# Designing a minibinder for a Fur family transcriptional regulator

The target is a Fur family transcriptional regulator from Spirosoma.

Target sequence: MDQELVDKIRDYARQNGFRPAKKREVVALSLSQFEHGIDGDSLWSFLRNEHPSISRGTVYSSLKWLTESGIITRKVRDDRVYIFSLQPM

Starting binder: SLLAQLKEFVAMAKEEGLTPKDLWGTAEDQIDDVEDYLGEDLEEDEKQAEEILEFVRYLGKLFPEDKKEQKRLEKKIKKLMKKIKALKAANQ

Co-folded model of the target and the binder:
């Protein structure tokens, strides 16, 4: 478990008036397993194995939040699919 | 604010191919997140629950055909809000 990543997420949330969100942290931590990034639907499929209640909407809202916070990056692949990956710390 | 963030997310939801079911799931997950950390800051807990209720009502205006989902989540949120108010009263 990457405690440094969780601390960064919680620090950003605290500094900007957001509550901790367990499912958001789960989304961010799962990205560490995809060295070259992953699209949102594939990430959701992966996460449901361990987190069957997580909604597709929550995965995408979490990715949006994490991108805007600078914790992850979003790139557009040649087929117009967004690919998400952790930003280097 | 949480409400503003969620409304902005809904506004871009079509680009991501999200369905109303996905958005209702987002709302329910927000309720669960408040419950997961309930008690650390009851004033913030109450504020978040109120914003989630407003978001659920917002989704209901966008998707009036989903009245059953709206009513279910409003009931769940109102139950959480009642629990928060009871905890606040106990802490006075």
């Amino acid at each position: 478990m990457d405690q440094e990543l969780v601390d960064k997420i919680r620090d950003y949330a605290r500094q900007n008036g957001f509550r901790p969100a367990k499912k958001r942290e789960v989304v961010a931590l799962s990205l560490s397993q995809f060295e070259h990034g992953i699209d949102g639907d594939s990430l959701w499929s992966f996460l449901r194995n361990e987190h069957p209640s997580i909604s597709r909407g929550t995965v995408y809202s979490s990715l949006k939040w994490l991108t805007e916070s600078g914790i992850i990056t979003r790139k557009v692949r040649d087929d117009r699919v967004y690919i998400f990956s952790l930003q280097p710390m | 604010s949480l409400l503003a963030q969620l409304k902005e997310f809904v506004a871009m939801a079509k680009e991501e191919g999200l369905t109303p079911k996905d958005l209702w799931g987002t709302a329910e997950d927000q309720i669960d997140d408040v419950e997961d950390y309930l008690g650390e800051d009851l004033e913030e807990d109450e504020k978040q629950a109120e914003e989630i209720l407003e978001f659920v009502r917002y989704l209901g205006k966008l998707f009036p055909e989903d009245k059953k989902e709206q009513k279910r989540l409003e009931k769940k949120i109102k139950k959480l809000m009642k629990k928060i108010k009871a905890l606040k009263a106990a802490n006075q």

All structures and outcomes here come from computer prediction, with no check against experiment.

## M12Q and L18E

Problem: What's the likely effect of M12Q and L18E on the reference, the best design so far (here the starting binder)?

Solution: Likely a large loss in binding. Q12, in the binder's first helix, still rests against target K64. In the following loop, L18 packs against target R56 and Y60, whereas E18 only grazes them. Binder F9 also loses target Y60. This patch may need nonpolar side chains, though either edit could be responsible.

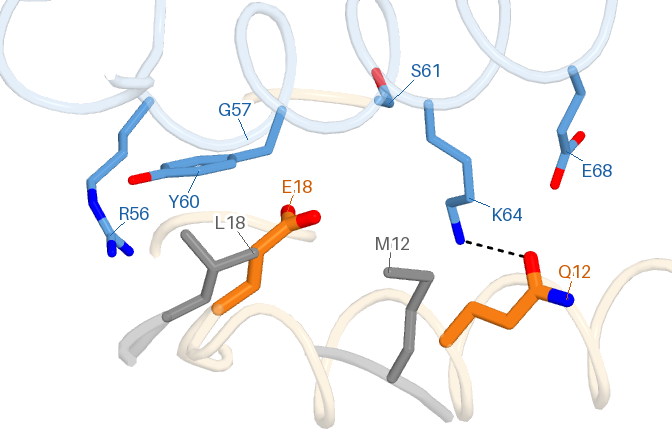
L18E and M12Q near target R56, Y60 and K64, with old side chains gray, new ones orange and target residues blue. Each close-up shows one of several predicted models, with close polar atoms joined by dashes; some don't hold up in repeat predictions, and the text doesn't count them.

## D36Q and D45L

Problem: True or false: D36Q with D45L would boost predicted affinity for the target.

Solution: False; predicted affinity stays about level. Position 36, in the second helix, hardly reaches target K22 with either side chain. D45L, in the third helix, gives up a salt bridge to target R19, while binder Q30 gains a hydrogen bond to that arginine, perhaps compensating. Neither edit is kept.

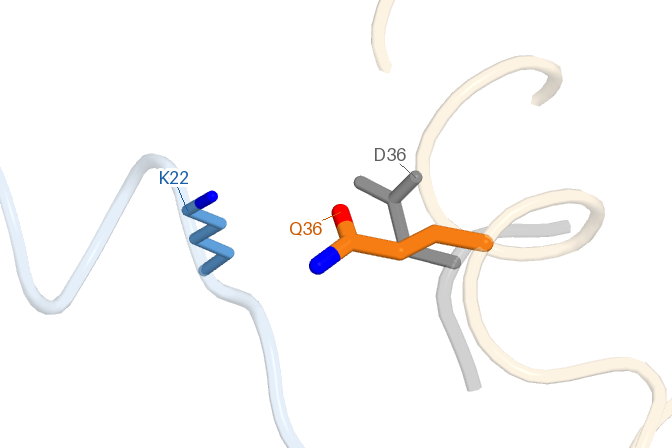
D36Q beside target K22.

## E8Q

Problem: Relative to the reference, is the E8Q variant predicted to bind more tightly or more loosely?

Solution: Neither; predicted affinity roughly matches the reference, which stays. In the first helix, E8 forms a salt bridge with target K64 but also lies near the negative target E68. Neutral glutamine removes both the attraction and the repulsion, which may cancel out.

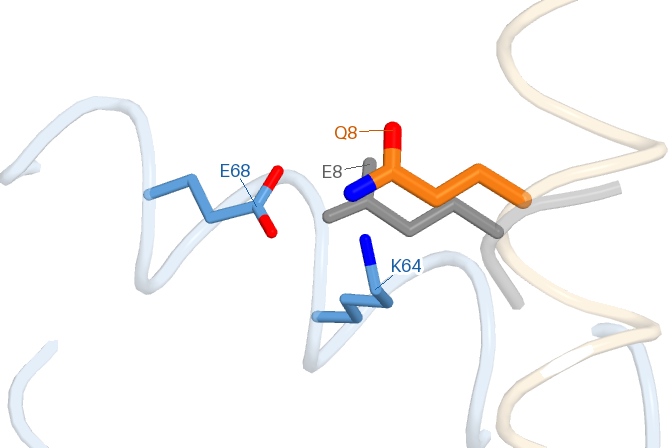
E8Q with target K64 and E68.

## Q5E and Q48E

Problem: Does the variant with Q5E and Q48E lose predicted affinity?

Solution: No, predicted affinity is about preserved. E5, in the first helix, keeps its contact with target F18 and adds a salt bridge to target R24. E48, in the third, adds one to target R19. Exposed charge pairs often gain little over contact with water, which may apply here. The reference stands.

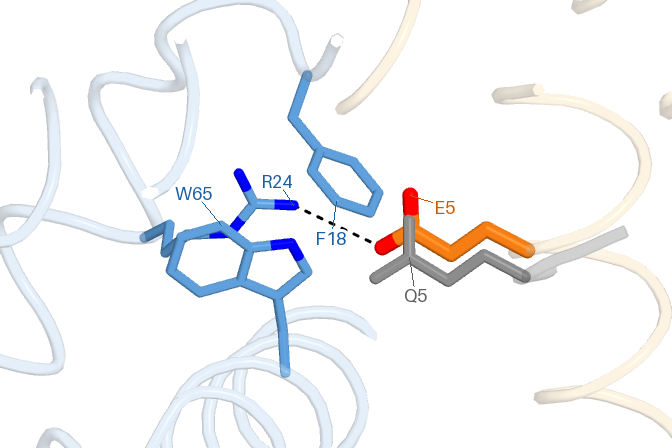
Q5E with target F18, R24 and W65.

## L18A and D22E

Problem: True or false: L18A with D22E strengthens modelled binding.

Solution: False; modelled binding gets much weaker, and both edits are dropped. In the reference, loop residue L18 lies against target R56 and Y60, and D22, in the second helix, forms a salt bridge with that arginine. The variant cannot be placed reliably on the target, so its contacts are unknown. Shrinking the leucine or lengthening the acid might each spoil the fit.

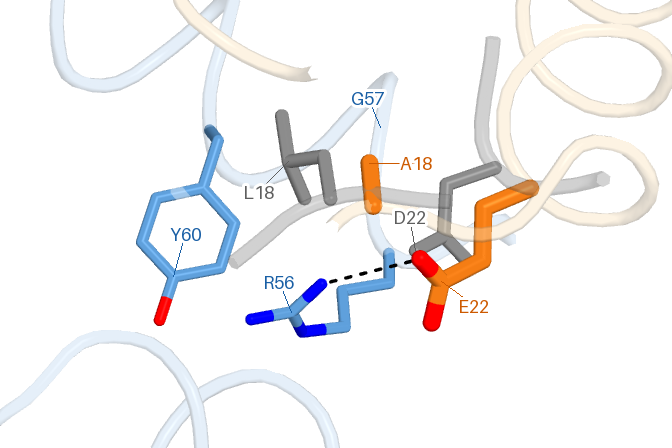
D22E and L18A with target R56, G57 and Y60.

## Y37I

Problem: What's the likely effect of Y37I?

Solution: Likely a gain in binding. In the second helix, Y37 lies along target P20, A21 and K22, with its backbone hydrogen-bonded to target R19. I37 loses that bond and packs against target R19 and P20. A compact, branched side chain may fit this loop better than an aromatic ring. Y37I joins the reference.

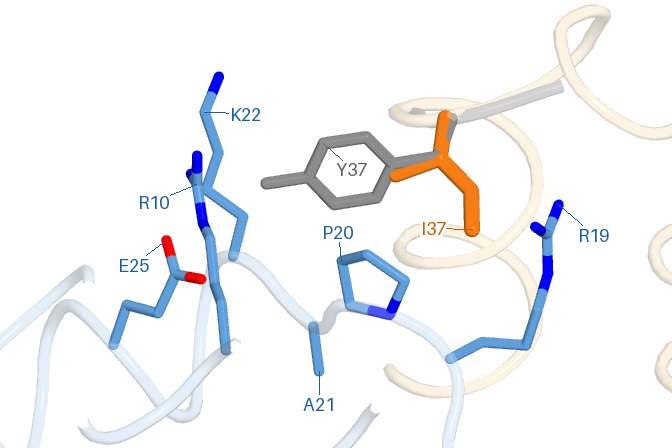
Y37I beside target R19, P20, A21 and K22.

## F9I and D36E

Problem: True or false: F9I with D36E would boost predicted affinity.

Solution: False; predicted affinity goes down. F9, in the first helix, spreads across target G57, Y60 and S61, while I9 reaches only the serine. The longer E36 now meets target K22, but the backbones of binder E16 and G25 lose their hydrogen bonds to the target. Losing the broad ring is a plausible cause, though not an isolated one. Neither edit is kept.

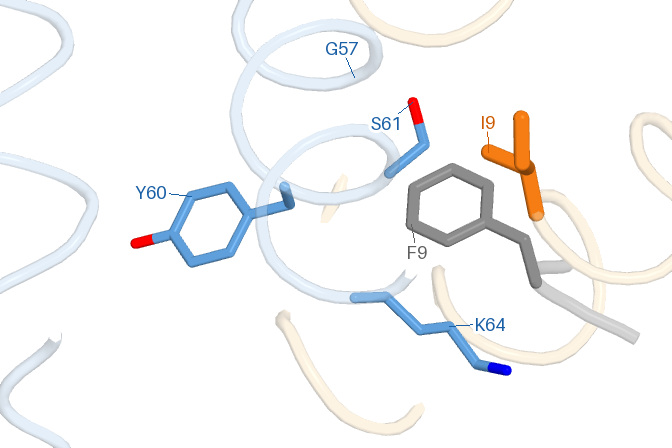
F9I with target G57, Y60, S61 and K64.

## E16A and Q48L

Problem: Is the variant with E16A and Q48L predicted to be a tighter or a looser binder than the reference?

Solution: Much looser, by prediction, so the reference stays. Near the end of the first helix, E16 packs against target Y60 and bonds through its backbone to target R56; A16 does neither. L48 still touches target R19 but lacks glutamine's polar tip, and binder E44 loses its packing there. The contacts do not settle which edit costs more.

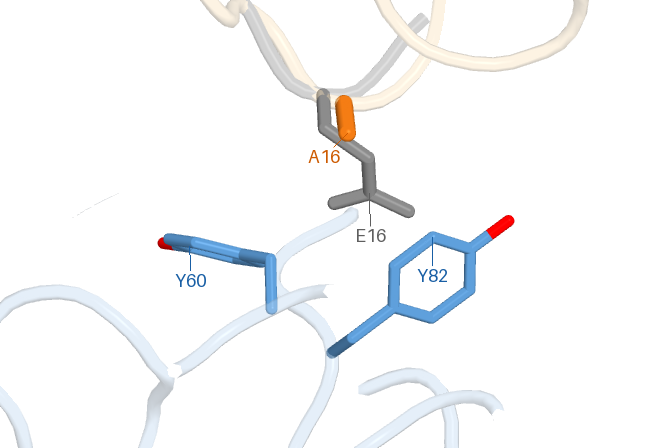
E16A with target Y60 and Y82.

## E16N and G25P

Problem: Does the variant with E16N and G25P lose predicted affinity?

Solution: Yes, much of the predicted affinity is lost. N16 preserves the glutamate's contacts. In the second helix, however, the backbones of binder G25 and T26 both stop hydrogen-bonding to target S55. Proline has no backbone NH to donate and can distort a helix, making G25P the likelier cause. Both edits are dropped.

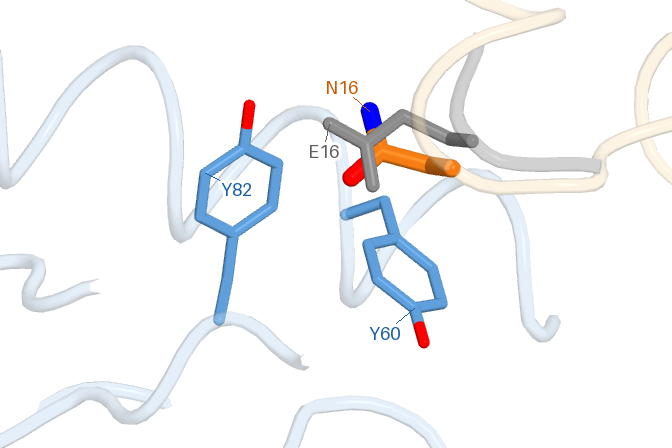
E16N with target Y60 and Y82.

## D33E and D36Y

Problem: True or false: D33E with D36Y strengthens modelled binding.

Solution: True, modelled binding improves. Both sit in the second helix. D33 touches only target A21, whereas the longer E33 also packs against target K22 and K23 and hydrogen-bonds to their backbone. Y36 lays its ring against target K22, which D36 hardly reached. Extra reach may help at either position. Elsewhere, binder E44 and Q48 gain hydrogen bonds to target R19, and binder E16 loses its bond to target R56. Both edits enter the reference.

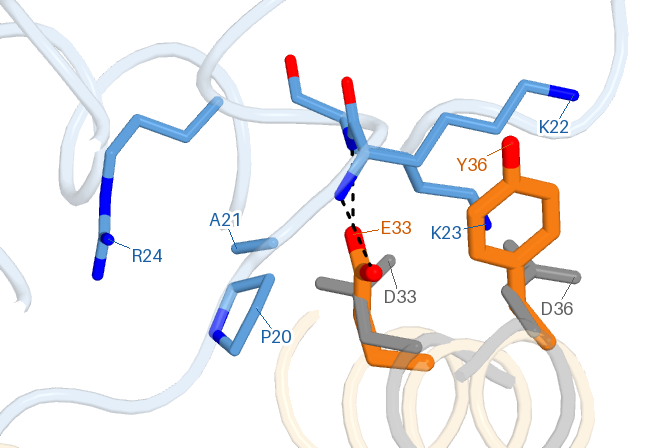
D33E and D36Y with target A21, K22 and K23.

## Q5D and Q48R

Problem: What's the likely effect of Q5D with Q48R?

Solution: Likely a large loss in binding. Q5 packs against target F18 and W65, contacts the shorter D5 largely gives up. R48 bonds to the backbone of target P20, but replaces a hydrogen bond to target R19 with a nearby positive charge. Binder I37, E44 and D45 all lose interactions with that arginine. Repulsion and lost packing may both contribute. The reference stands.

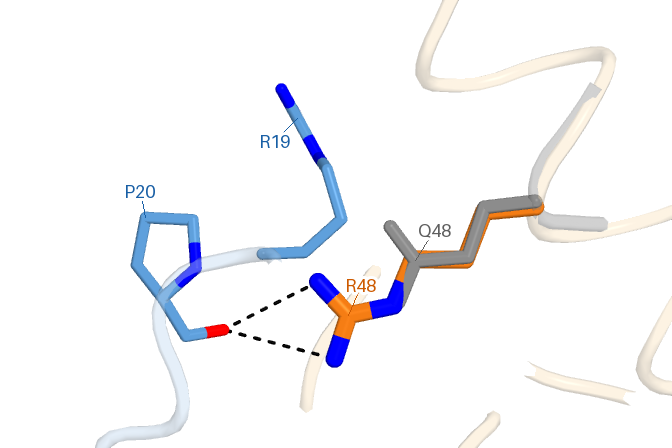
Q48R with target R19 and P20.

## E16A

Problem: True or false: E16A alone would boost the current reference's predicted affinity.

Solution: False; predicted affinity stays about level, and the edit is not kept. Alanine loses the packing against target Y60 and Y82, so glutamate seems to add little here. This casts suspicion on Q48L in the earlier pairing, although that reference still had E16's backbone bond to target R56.

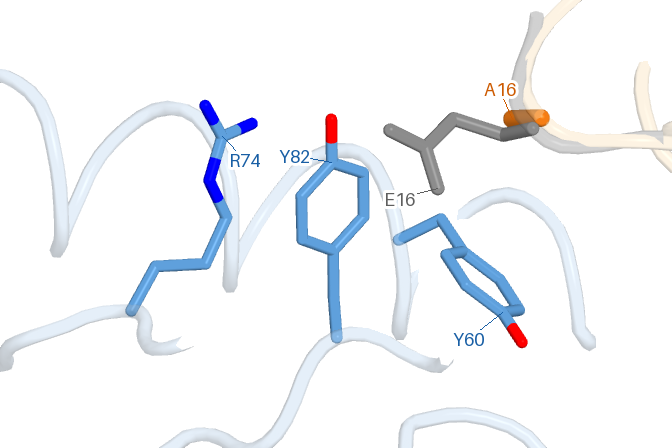
E16A with target Y60, R74 and Y82.

## E16F and D32T

Problem: Is the variant with E16F and D32T predicted to be a tighter or a looser binder than the reference?

Solution: Tighter, by prediction. F16 keeps the contacts with target Y60 and Y82 and adds target K64, while binder E15 also comes to rest on target Y82. A ring plausibly suits these tyrosines and the lysine's hydrocarbon stem. T32, in the second helix, gives up a salt bridge to target K23. The contacts point to F16, but it is not tested alone. Both edits are carried forward.

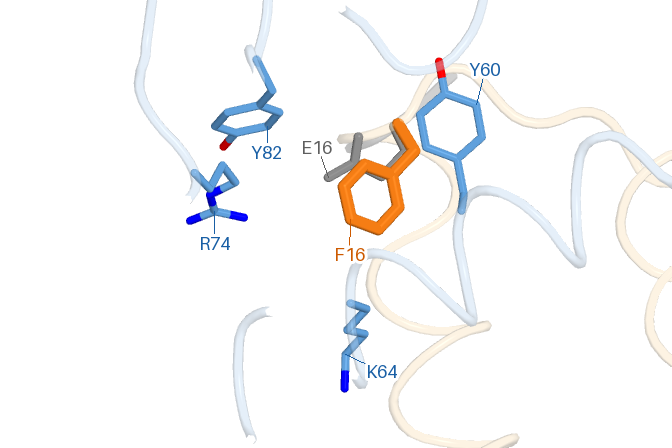
E16F with target Y60, K64, R74 and Y82.

## T32A

Problem: Does the T32A variant lose predicted affinity?

Solution: No, predicted affinity is essentially preserved. Threonine and alanine both only skim target K23, suggesting that the threonine side chain contributes little. The reference keeps T32.

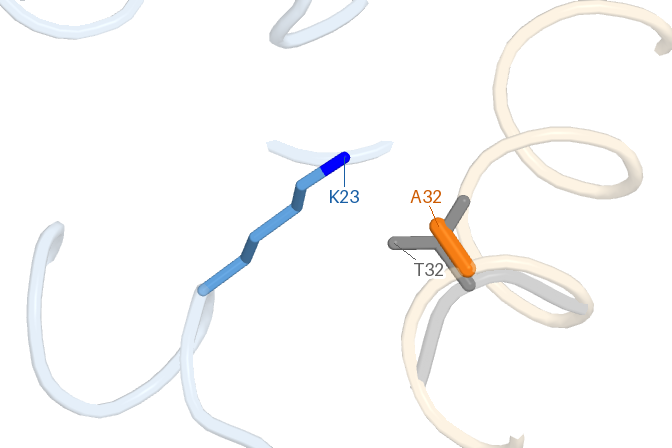
T32A beside target K23.

## F9R and T19I

Problem: True or false: F9R with T19I strengthens modelled binding.

Solution: False; modelled binding gets much weaker. F9 covers target G57, Y60, S61 and K64, but R9 retains only the serine, echoing F9I, and brings a charge to a largely basic face. Loop position 19 scarcely meets target R56 before or after, although binder G17 loses its backbone bond to that arginine. F9R is the likelier cause. Neither edit is kept.

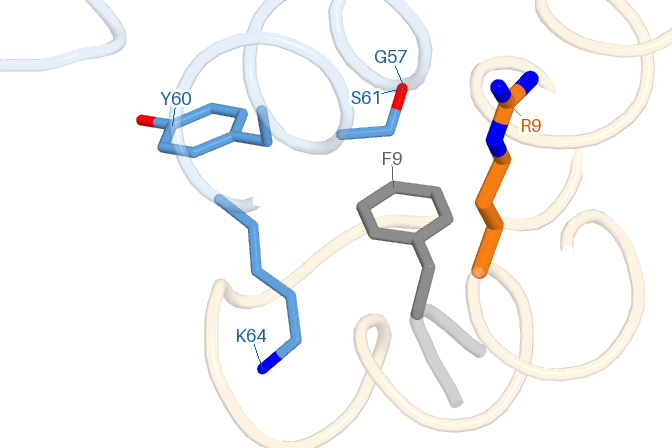
F9R with target G57, Y60, S61 and K64.

## E15I and D29T

Problem: What's the likely effect of E15I with D29T?

Solution: Likely a large loss in binding. I15, in the first helix, still touches target Y82 but cannot hydrogen-bond to it as E15 does. In the second helix, D29 forms a salt bridge with target K23 and hydrogen bonds with target S55 and T58. T29 keeps only the bond to T58, and binder G25 and T26 also lose their bonds to target S55. The carboxylate probably organizes this network, though E15I may share the cost. The reference stays.

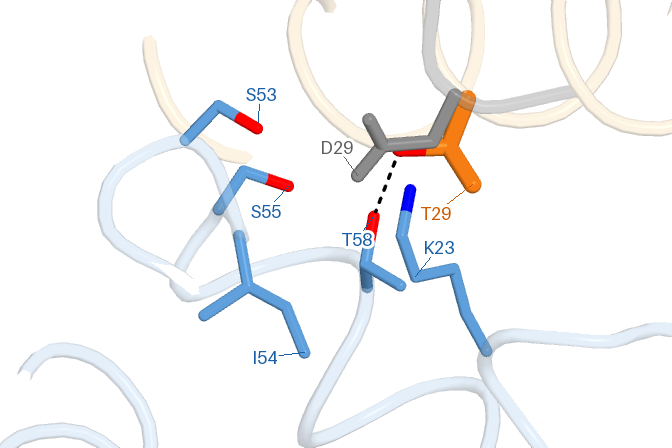
D29T with target K23, S55 and T58.

## E33R and E44Q

Problem: True or false: E33R with E44Q would boost predicted affinity.

Solution: False; predicted affinity goes down. Q44, in the third helix, keeps the glutamate's contacts with target R19. R33 bonds to the backbone of target P20 but loses its hold on target K22 and K23. Arginine cannot accept hydrogen bonds from backbone NH groups as glutamate can, which probably explains the decline. Both edits are dropped.

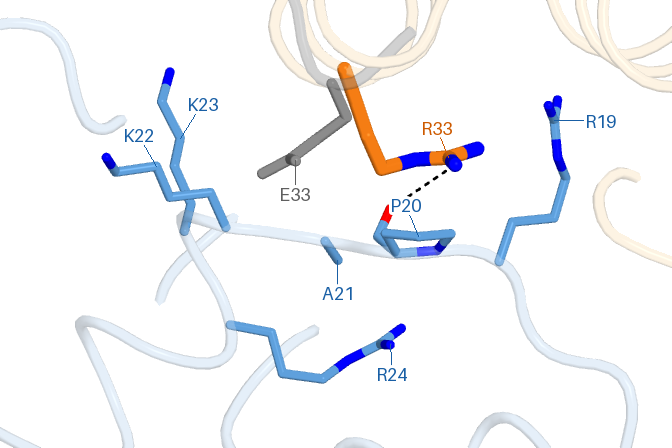
E33R with target P20, A21, K22 and K23.

## What the predictions favor

The best design carries E16F, D32T, D33E, D36Y and Y37I. It is predicted to bind far better than the start, with a confidently modelled interface.

Final binder: SLLAQLKEFVAMAKEFGLTPKDLWGTAEDQITEVEYILGEDLEEDEKQAEEILEFVRYLGKLFPEDKKEQKRLEKKIKKLMKKIKALKAANQ

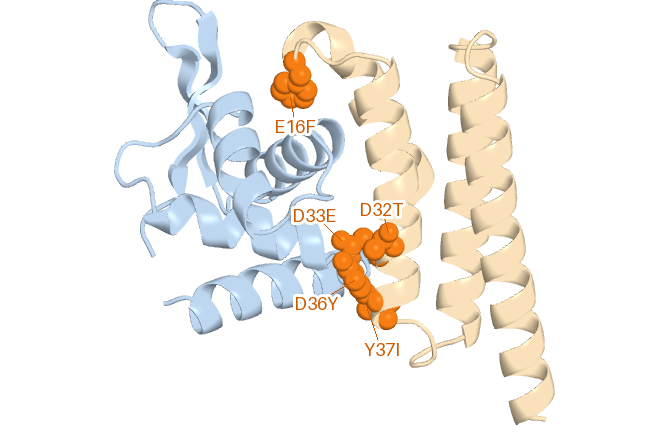
The final complex, with the target pale blue, the binder pale orange and side chains that differ from the start as orange spheres.

Most edits come in pairs, so preferences at single positions are largely inferred. Around target Y60, K64 and Y82, the predictions favor nonpolar bulk: aromatic rings at binder positions 9 and 16 and leucine at 18, beside binder D22 and its salt bridge to target R56.

At target S55, T58 and K23, they favor precise hydrogen bonding, from aspartate at binder position 29 and the backbone at 25 and 26. Along target R19 to K23, they favor glutamate at binder position 33, tyrosine at 36, a compact isoleucine at 37 and a polar, non-basic residue at 48.

The predictions argue against proline at binder position 25, arginine at 9, 33 or 48, and shrinking the side chains at 9, 18 or 29. Salt bridges from binder positions 5, 8, 32, 45 and 48 appear optional, so close packing and well-placed hydrogen bonds look more valuable than extra charge pairs.